# A minibinder against a cytochrome c domain

The site on this cytochrome c domain-containing protein, from Elusimicrobia bacterium CG1_02_56_21, posed a mixed chemical problem. Its helices and loops placed serines and lysines among nonpolar side chains, so a binder had to cover greasy surface without stranding polar groups.

Target sequence: MIKRTAAISGILLLCGQAMPSFAAEASRNYKSLCVSCHGKDAKGVPAMTKVFKVAPSEMDLTSEEVQAKADADLAKAIHDGKGKMPAFKNKLSDKQIAELVKFVKTPGAAQKP

Starting minibinder, 70 residues: QYSLRLEGLPPETRENARMVIRMMEEAGQLTPELMQEWSREFLADMPEEGESATFELLPDGEFVFTIRRQ

Predicted starting complex, target first:
């Protein structure tokens, strides 16, 4: 008889869907809502820079300009929208928006689920 | 003419995809080339391990995103 000890601990087994943490939720929300324009590496999707006719740096969340902004300013941009970026206040709670800001400001996090 | 079918995608992903396509249409940039380029970037980042996603143009001119488990 196996002591369940084995397999189960692998609960953390890569399953993002079983992830209980804010980081996992923020990663999922970024993937479903932001990646389409900002890309899996947060450097901006080339197709979308062509669509909006903007410089790639304007879509690049890893840039010094974006990373230097206050968390509240980034949260406001996500909440209310900015330029071509739509508002997400009807899709995300203030807490979820704050976690996305942390996600974007965590080095390397945006490049991985 | 093109329509988008987002069968198999989670509800939030479907809403986001519709929003982006509307934005491309409003910009006058809803073209097969940009749709294909956009879908590769978007879908390549969406699938979980063991899944793949494809973008398909159907015979009636509609577009379908499909998520497949491998």
């Amino acid at each position: 008889m196996i002591k369940r000890t084995a397999a189960i601990s692998g609960i953390l087994l890569l399953c993002g869907q079983a992830m209980p943490s804010f980081a996992a939720e923020a990663s999922r929300n970024y993937k479903s809502l932001c990646v389409s324009c900002h890309g899996k590496d947060a450097k901006g999707v080339p197709a979308m820079t062509k669509v909006f006719k903007v410089a790639p740096s304007e879509m690049d969340l890893t840039s010094e300009e974006v990373q230097a902004k206050a968390d509240a300013d980034l949260a406001k941009a996500i909440h209310d929208g900015k330029g071509k970026m739509p508002a997400f206040k009807n899709k995300l709670s203030d807490k979820q928006i704050a976690e996305l800001v942390k996600f974007v400001k965590t080095p390397g996090a945006a490049q991985k689920p | 003419q093109y329509s988008l079918r987002l069968e198999g995608l989670p509800p939030e992903t479907r809403e986001n995809a519709r929003m982006v396509i509307r934005m491309m249409e409003e910009a006058g940039q809803l073209t097969p080339e940009l749709m294909q380029e956009w879908s590769r970037e978007f879908l390549a980042d969406m699938p979980e391990e063991g899944e793949s996603a494809t973008f398909e143009l159907l015979p009636d001119g509609e577009f379908v995103f499909t998520i497949r488990r491998q």

All structures and outcomes were computed, with no experimental confirmation. Each round mutated the baseline, the best design up to that point. Residues belong to the binder unless marked as the target's.

## Helix 2 and its neighbors

Round 1 tested L34→E/E49→D. L34 in helix 2 lay against target K50 and V51, while loop residue E49 had no stable contact. With this pair included, the binder was predicted to underperform the baseline, which was kept. The complex could not be placed reliably, so a penalty for putting charge beside target V51 was only a plausible guess.

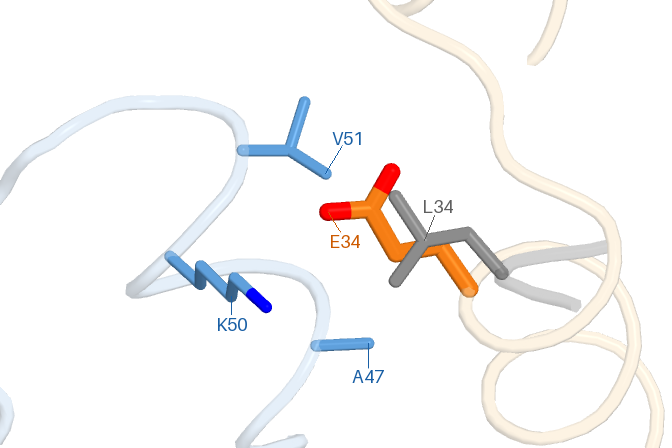
L34→E near target A47, K50 and V51, with the old side chain gray, the new one orange and target residues blue. These views use one predicted model apiece and draw its polar contacts as dashes; a bond that most other predictions lack is treated as absent in the text.

Round 2 made E37→M/F42→R/M46→I in helix 2. E37 touched target A47 and formed a salt bridge with target K50, F42 rested on target S36, and M46 had no regular partner. The variant roughly kept its predicted affinity and was not adopted. M37 lay along target P46, A47 and K50, while R42 only grazed the surface. Nonpolar packing may have offset the lost salt bridge.

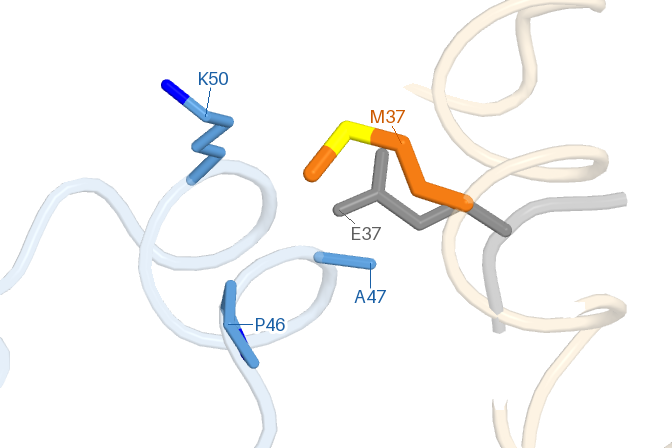
E37→M beside target P46, A47 and K50.

Round 3 tried M19→N/E41→A. M19 in helix 1 brushed target F88, and E41 in helix 2 leaned on target V45. The pair seemed to leave modelled complex formation unaffected, and the baseline stood. N19 made no lasting contact, but A41 still reached target V45, suggesting that this contact needed no carboxylate.

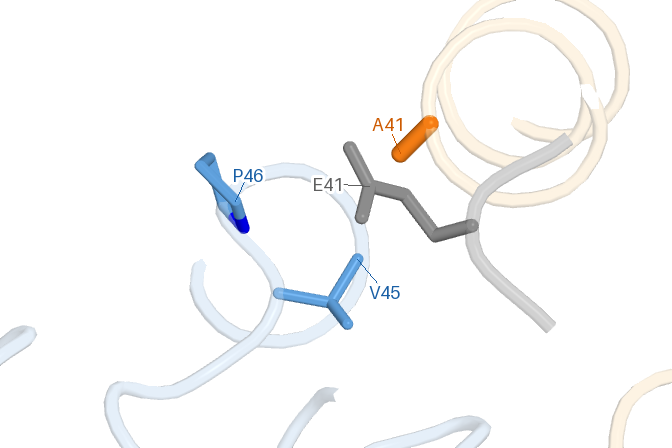
E41→A beside target V45 and P46.

Round 4 introduced L34→Y/E37→W, replacing the leucine on target K50 and V51 and the glutamate paired with that lysine. The predicted effect was to reduce binding, and both were dropped. No reliable arrangement emerged. Two aromatic side chains a helical turn apart may have crowded this patch.

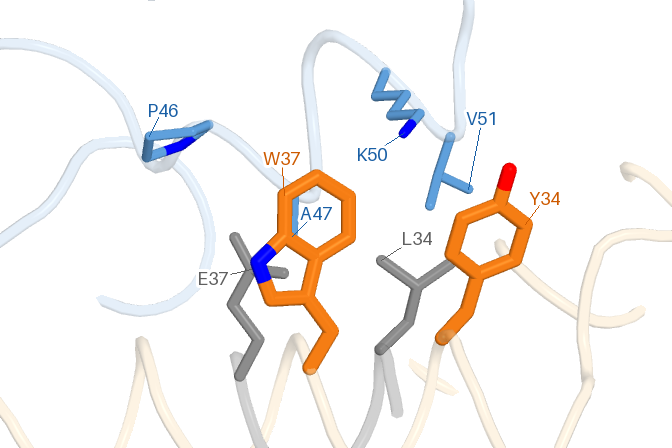
L34→Y/E37→W near target P46, A47, K50 and V51.

## The two-helix face

Round 5 tested V20→T/E41→Q. V20 in helix 1 sat against target S36 and M48, and E41 against target V45. The computed outcome was positive for binding, and the pair entered the baseline. T20 kept valine's contacts and added a hydrogen bond to target S36, while Q41 stayed on target V45. Elsewhere, E12 reached target L33, M46 met target V35, and E48 formed a salt bridge with target K31. Threonine offers a hydroxyl on a valine-like shape, which plausibly suited a neighboring serine, although neither mutation was isolated.

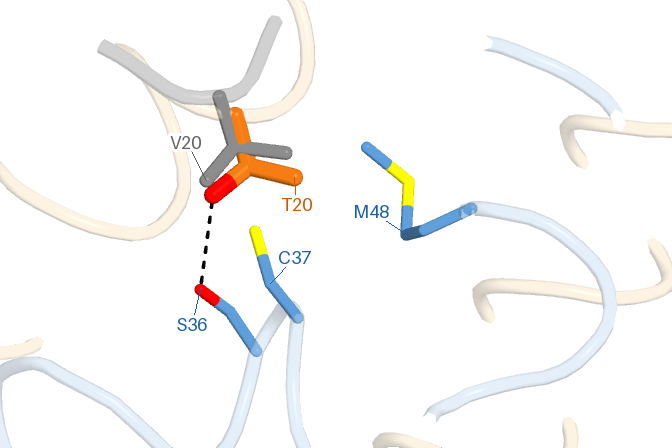
V20→T beside target S36, C37 and M48.

Round 6 made E12→Q/Q29→A/F55→Q. E12 in helix 1 touched target L33, loop residue Q29 touched target V51, and F55 in strand 2 lay outside the interface. Predicted affinity rose, and all three were carried forward. Q12 rested on target S32 and L33 and hydrogen-bonded to the serine. A29 retained target V51, and A27 gained target F52. An amide can donate hydrogen bonds that a carboxylate cannot, which may have contributed.

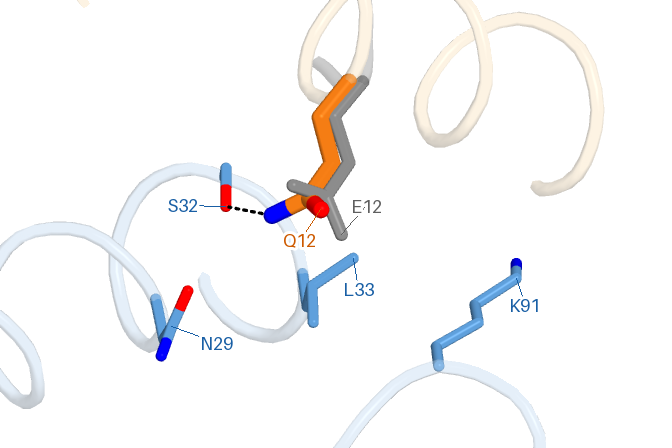
E12→Q among target N29, S32, L33 and K91.

Round 7 tried I21→F/L34→I. I21 in helix 1 had no persistent contact, whereas L34 now covered target A47, K50 and V51. With both included, the binder was expected to outbind the baseline, and replaced it. F21 remained off the target, I34 kept target K50 and V51, and several contacts disappeared, including F42 on target S36. The contacts did not explain the gain.

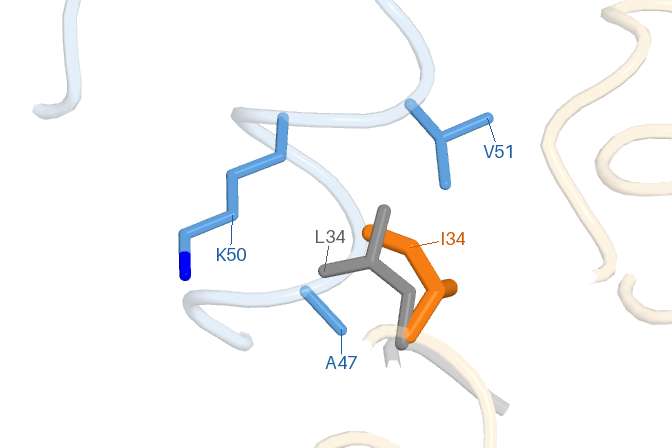
L34→I beside target A47, K50 and V51.

Round 8 introduced P11→E/S39→A, in helices 1 and 2 respectively, where neither residue steadily touched the target. The variant lost a great deal of predicted affinity and was discarded. The new residues also lacked partners. E15 gained a salt bridge to target K91, but T20 left target M48, and I34 and E37 lost their interactions with target K50. An indirect change in helix positioning was one possible cause.

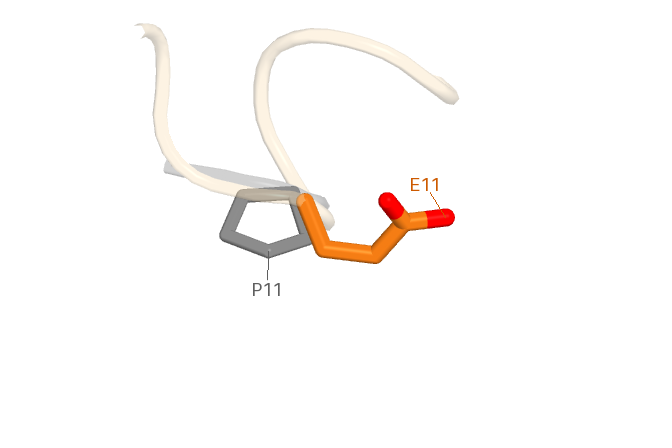
P11→E, with no target residue close enough to draw.

## The helix ends and the target's serines

Round 9 tested D45→G/E48→R. D45 in helix 2 touched target V35 and K40 and hydrogen-bonded to the latter's backbone, while loop residue E48 paired with target K31. The mutations seemed to strongly disfavor modelled complex formation and were dropped. G45 merely skimmed target K31, and R48 found no partner. Removing two acids near lysines probably hurt, and glycine may also have loosened the helix.

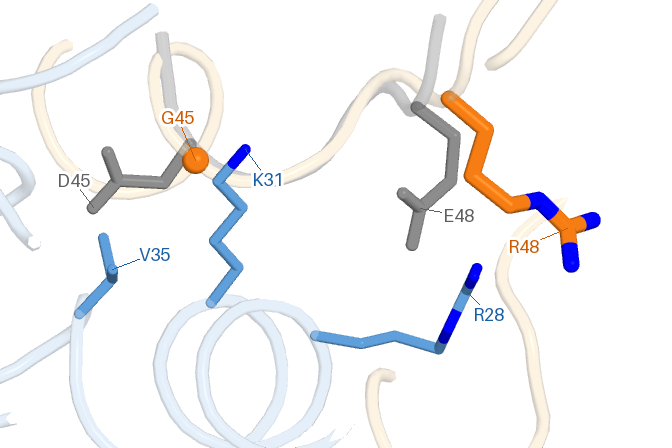
D45→G/E48→R near target R28, K31 and V35, with the old binder laid onto the new pose.

Round 10 made Q12→E/D45→N. Q12 had hydrogen-bonded to target S32, and D45 to the backbone of target K40. The predicted effect was a large reduction in binding, so the baseline stayed. E12 lost its hydrogen bond and hardly reached the serine, whereas N45 kept aspartate's contacts and added target G39. This pointed toward position 12, though the charge lost at 45 could also have mattered.

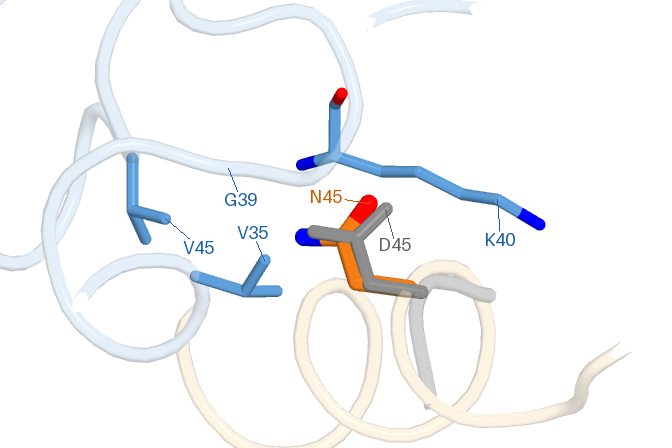
D45→N beside target V35, G39, K40 and V45.

Round 11 tried N16→G/E48→K. N16 in helix 1 lay on target S32 and L33, hydrogen-bonding to the target's L33 backbone and S36. E48 held its salt bridge to target K31. The computed outcome was strongly negative for binding, and the pair was rejected. G16 made only glancing contacts, and K48 held none. Lost hydrogen bonds and charge reversal were both credible causes.

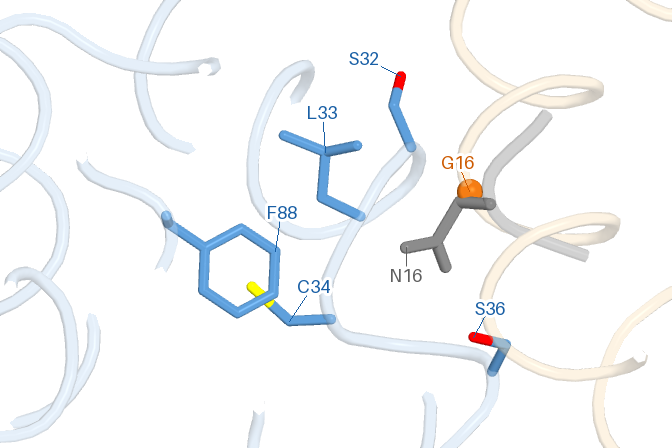
N16→G near target S32, L33, C34, S36 and F88.

## The connecting loop and flanking helices

Round 12 introduced A27→N/A29→V/I34→V. A27 in helix 1 grazed target V51, A29 rested on it, and I34 touched both it and target K50. Predicted affinity fell sharply, leaving the baseline in place. N27 hydrogen-bonded to target K84, but V29 disengaged and V34 only brushed target A47 and V51. The new bond apparently could not make up for poorer nonpolar packing.

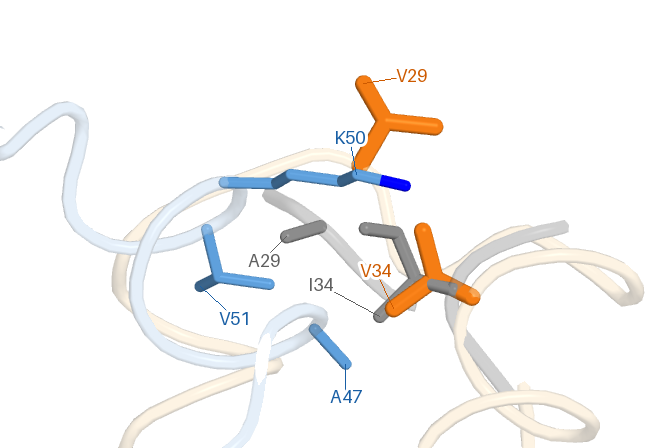
A29→V/I34→V near target A47, K50 and V51.

Round 13 tested T13→H/N16→H/E37→V. T13 in helix 1 touched target S32, N16 bonded to target L33 and S36, and E37 paired with target K50. Carrying these, the binder was predicted to fall far short of the baseline and was set aside. Both histidines preserved their predecessors' contacts, while V37 kept only target A47. W38 lost its hydrogen bond to the target's S36 backbone, and M46 its backbone bond to target K31. Bulkier rings may have displaced these neighbors, compounding the lost salt bridge.

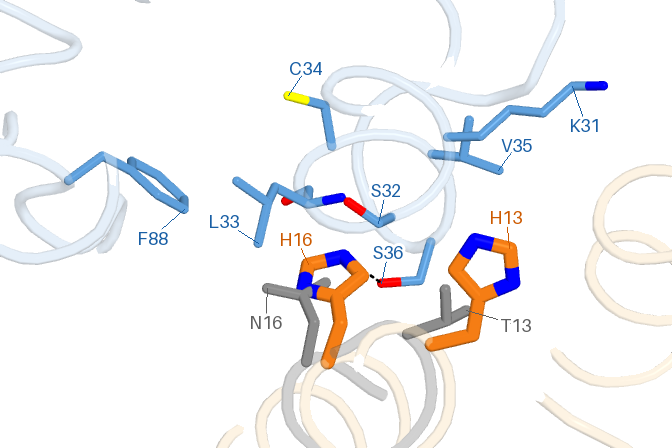
T13→H/N16→H with target K31 through S36 and F88.

Round 14 made A29→T/E37→K. A29 lay on target V51, and E37 engaged target A47 and K50. The variant lost predicted affinity and was not kept. T29 added a hydrogen bond to the backbone of target V51, but K37 put positive charge close to target K50. Repulsion was the likeliest explanation.

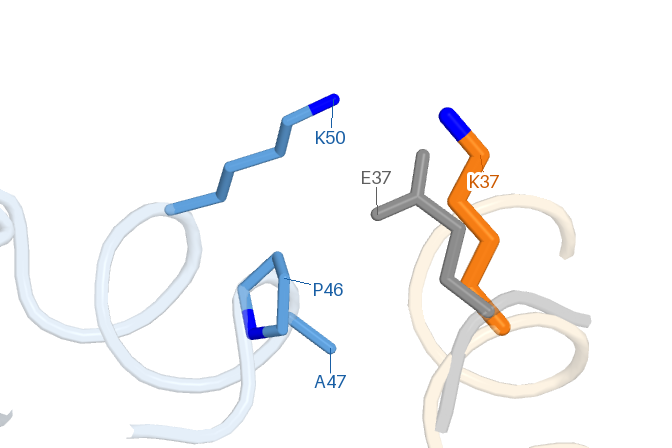
E37→K beside target P46, A47 and K50.

## The periphery

Round 15 tried L6→V/P47→A. L6 in strand 1 had no stable target contact, and loop residue P47 just reached target K40. The pair seemed to favor modelled complex formation and joined the baseline. Neither new residue engaged the target, but F42 returned to target S36 and M46 to target K31. E48 kept its salt bridge to that lysine while no longer packing against it. Replacing proline may have let the end of helix 2 settle, though V6 could equally have acted through the fold.

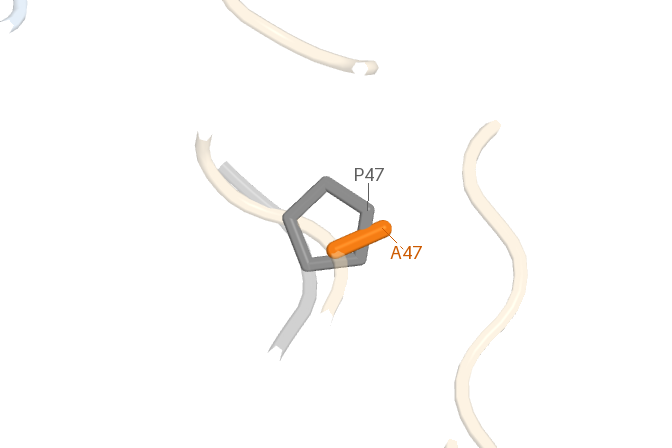
P47→A, with no target residue within drawing range.

## The middle of the face and its edges

Round 16 introduced T20→K/E37→Y/E48→D. T20 sat on target S36 and M48, while E37 and E48 paired with target K50 and K31 respectively. The predicted effect was to reduce binding greatly, and none was retained. No trustworthy complex was obtained. Lysine may have fitted poorly in threonine's space, but the three effects could not be separated.

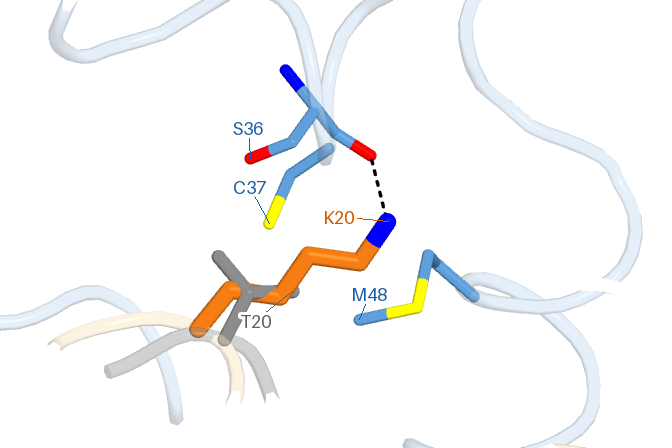
T20→K near target S36, C37 and M48.

Round 17 repeated Q12→E/D45→N on the newer baseline, where Q12 still bonded to target S32 and D45 to the target's K40 backbone. The computed outcome was negative for binding, less severely than before, and the pair was dropped. E12 touched only target L33, while N45 preserved the backbone bond. The repeat supported a preference for glutamine at 12 without clearing asparagine at 45.

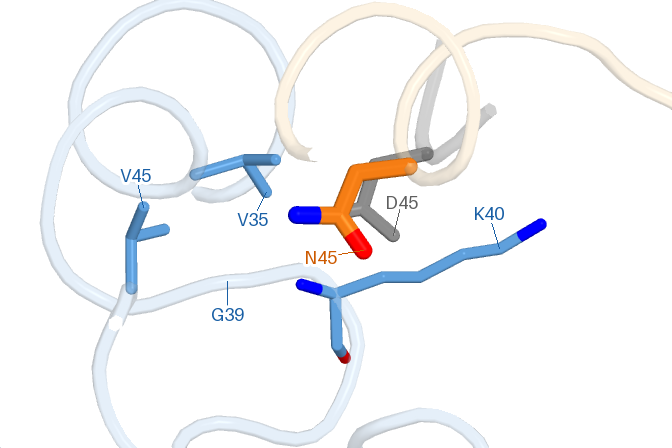
D45→N with target V35, G39, K40 and V45.

Round 18 tested N16→I/F42→L. N16 hydrogen-bonded to target L33 and S36, and F42 covered that serine. Predicted affinity fell steeply, and the baseline held. Both replacements still lay against the target, but I16 made neither hydrogen bond, and Q12, M19 and T20 each lost packing. Covering polar groups without bonding to them was probably costly.

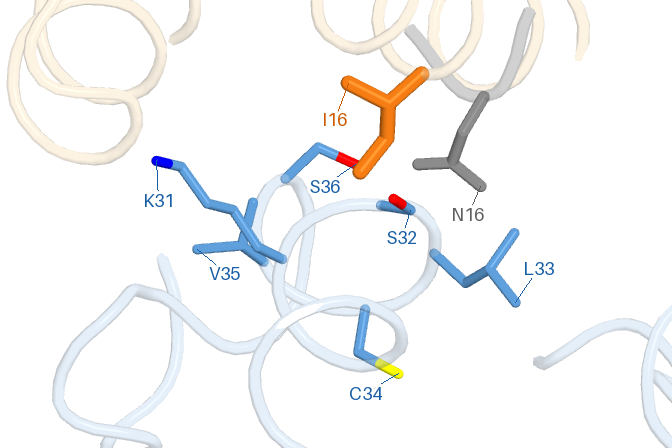
N16→I beside target K31 through S36.

Round 19 made M24→A/E37→D. M24 in helix 1 spanned target M48 and V51, and E37 engaged target A47 and K50. With both included, the binder was predicted to trail the baseline by a wide margin and was rejected. A24 retained only target V51, D37 formed no salt bridge, and T20 lost target M48. Both shorter side chains appeared to lack reach.

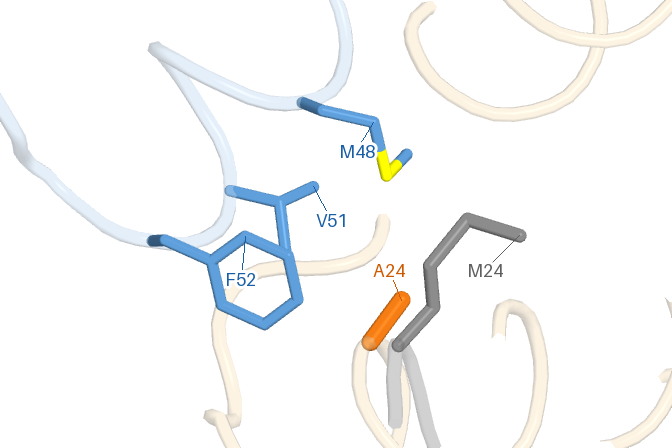
M24→A beside target M48, V51 and F52.

## The whole interface

The best design came from round 15 and carried L6→V/E12→Q/V20→T/I21→F/Q29→A/L34→I/E41→Q/P47→A/F55→Q. It was predicted to bind far better than the start, with a confidently modelled interface.

Final sequence: QYSLRVEGLPPQTRENARMTFRMMEEAGALTPEIMQEWSRQFLADMAEEGESATQELLPDGEFVFTIRRQ

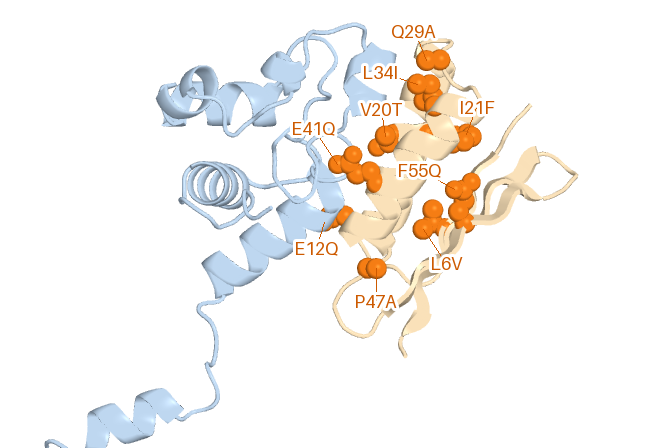
The final complex, with the target pale blue, the binder pale orange and side chains that differ from the start as orange spheres.

The predictions favored neutral hydrogen-bonding side chains facing target S32, L33 and S36: Q12, N16 and T20, supported by W38. Beside these they favored nonpolar cover, with M19, M23, M24 and A29 over the patch formed by target M48, V51, F52 and P86, and I34 against target K50. Acids lined the edges, with E37, D45 and E48 meeting target K50, K40 and K31 respectively. Position 41 looked tolerant, and methionine could stand in at 37 in one early combination.

The predictions disfavored variants that put positive charge at 37 or 48, removed hydrogen bonding at 12 or 16, shortened 24 or 34, or placed charge at 20 or 34. Mutations away from the contact surface also shifted predicted binding in both directions, so those positions could not be treated as free. Because every round combined mutations, each single-residue preference remained an inference.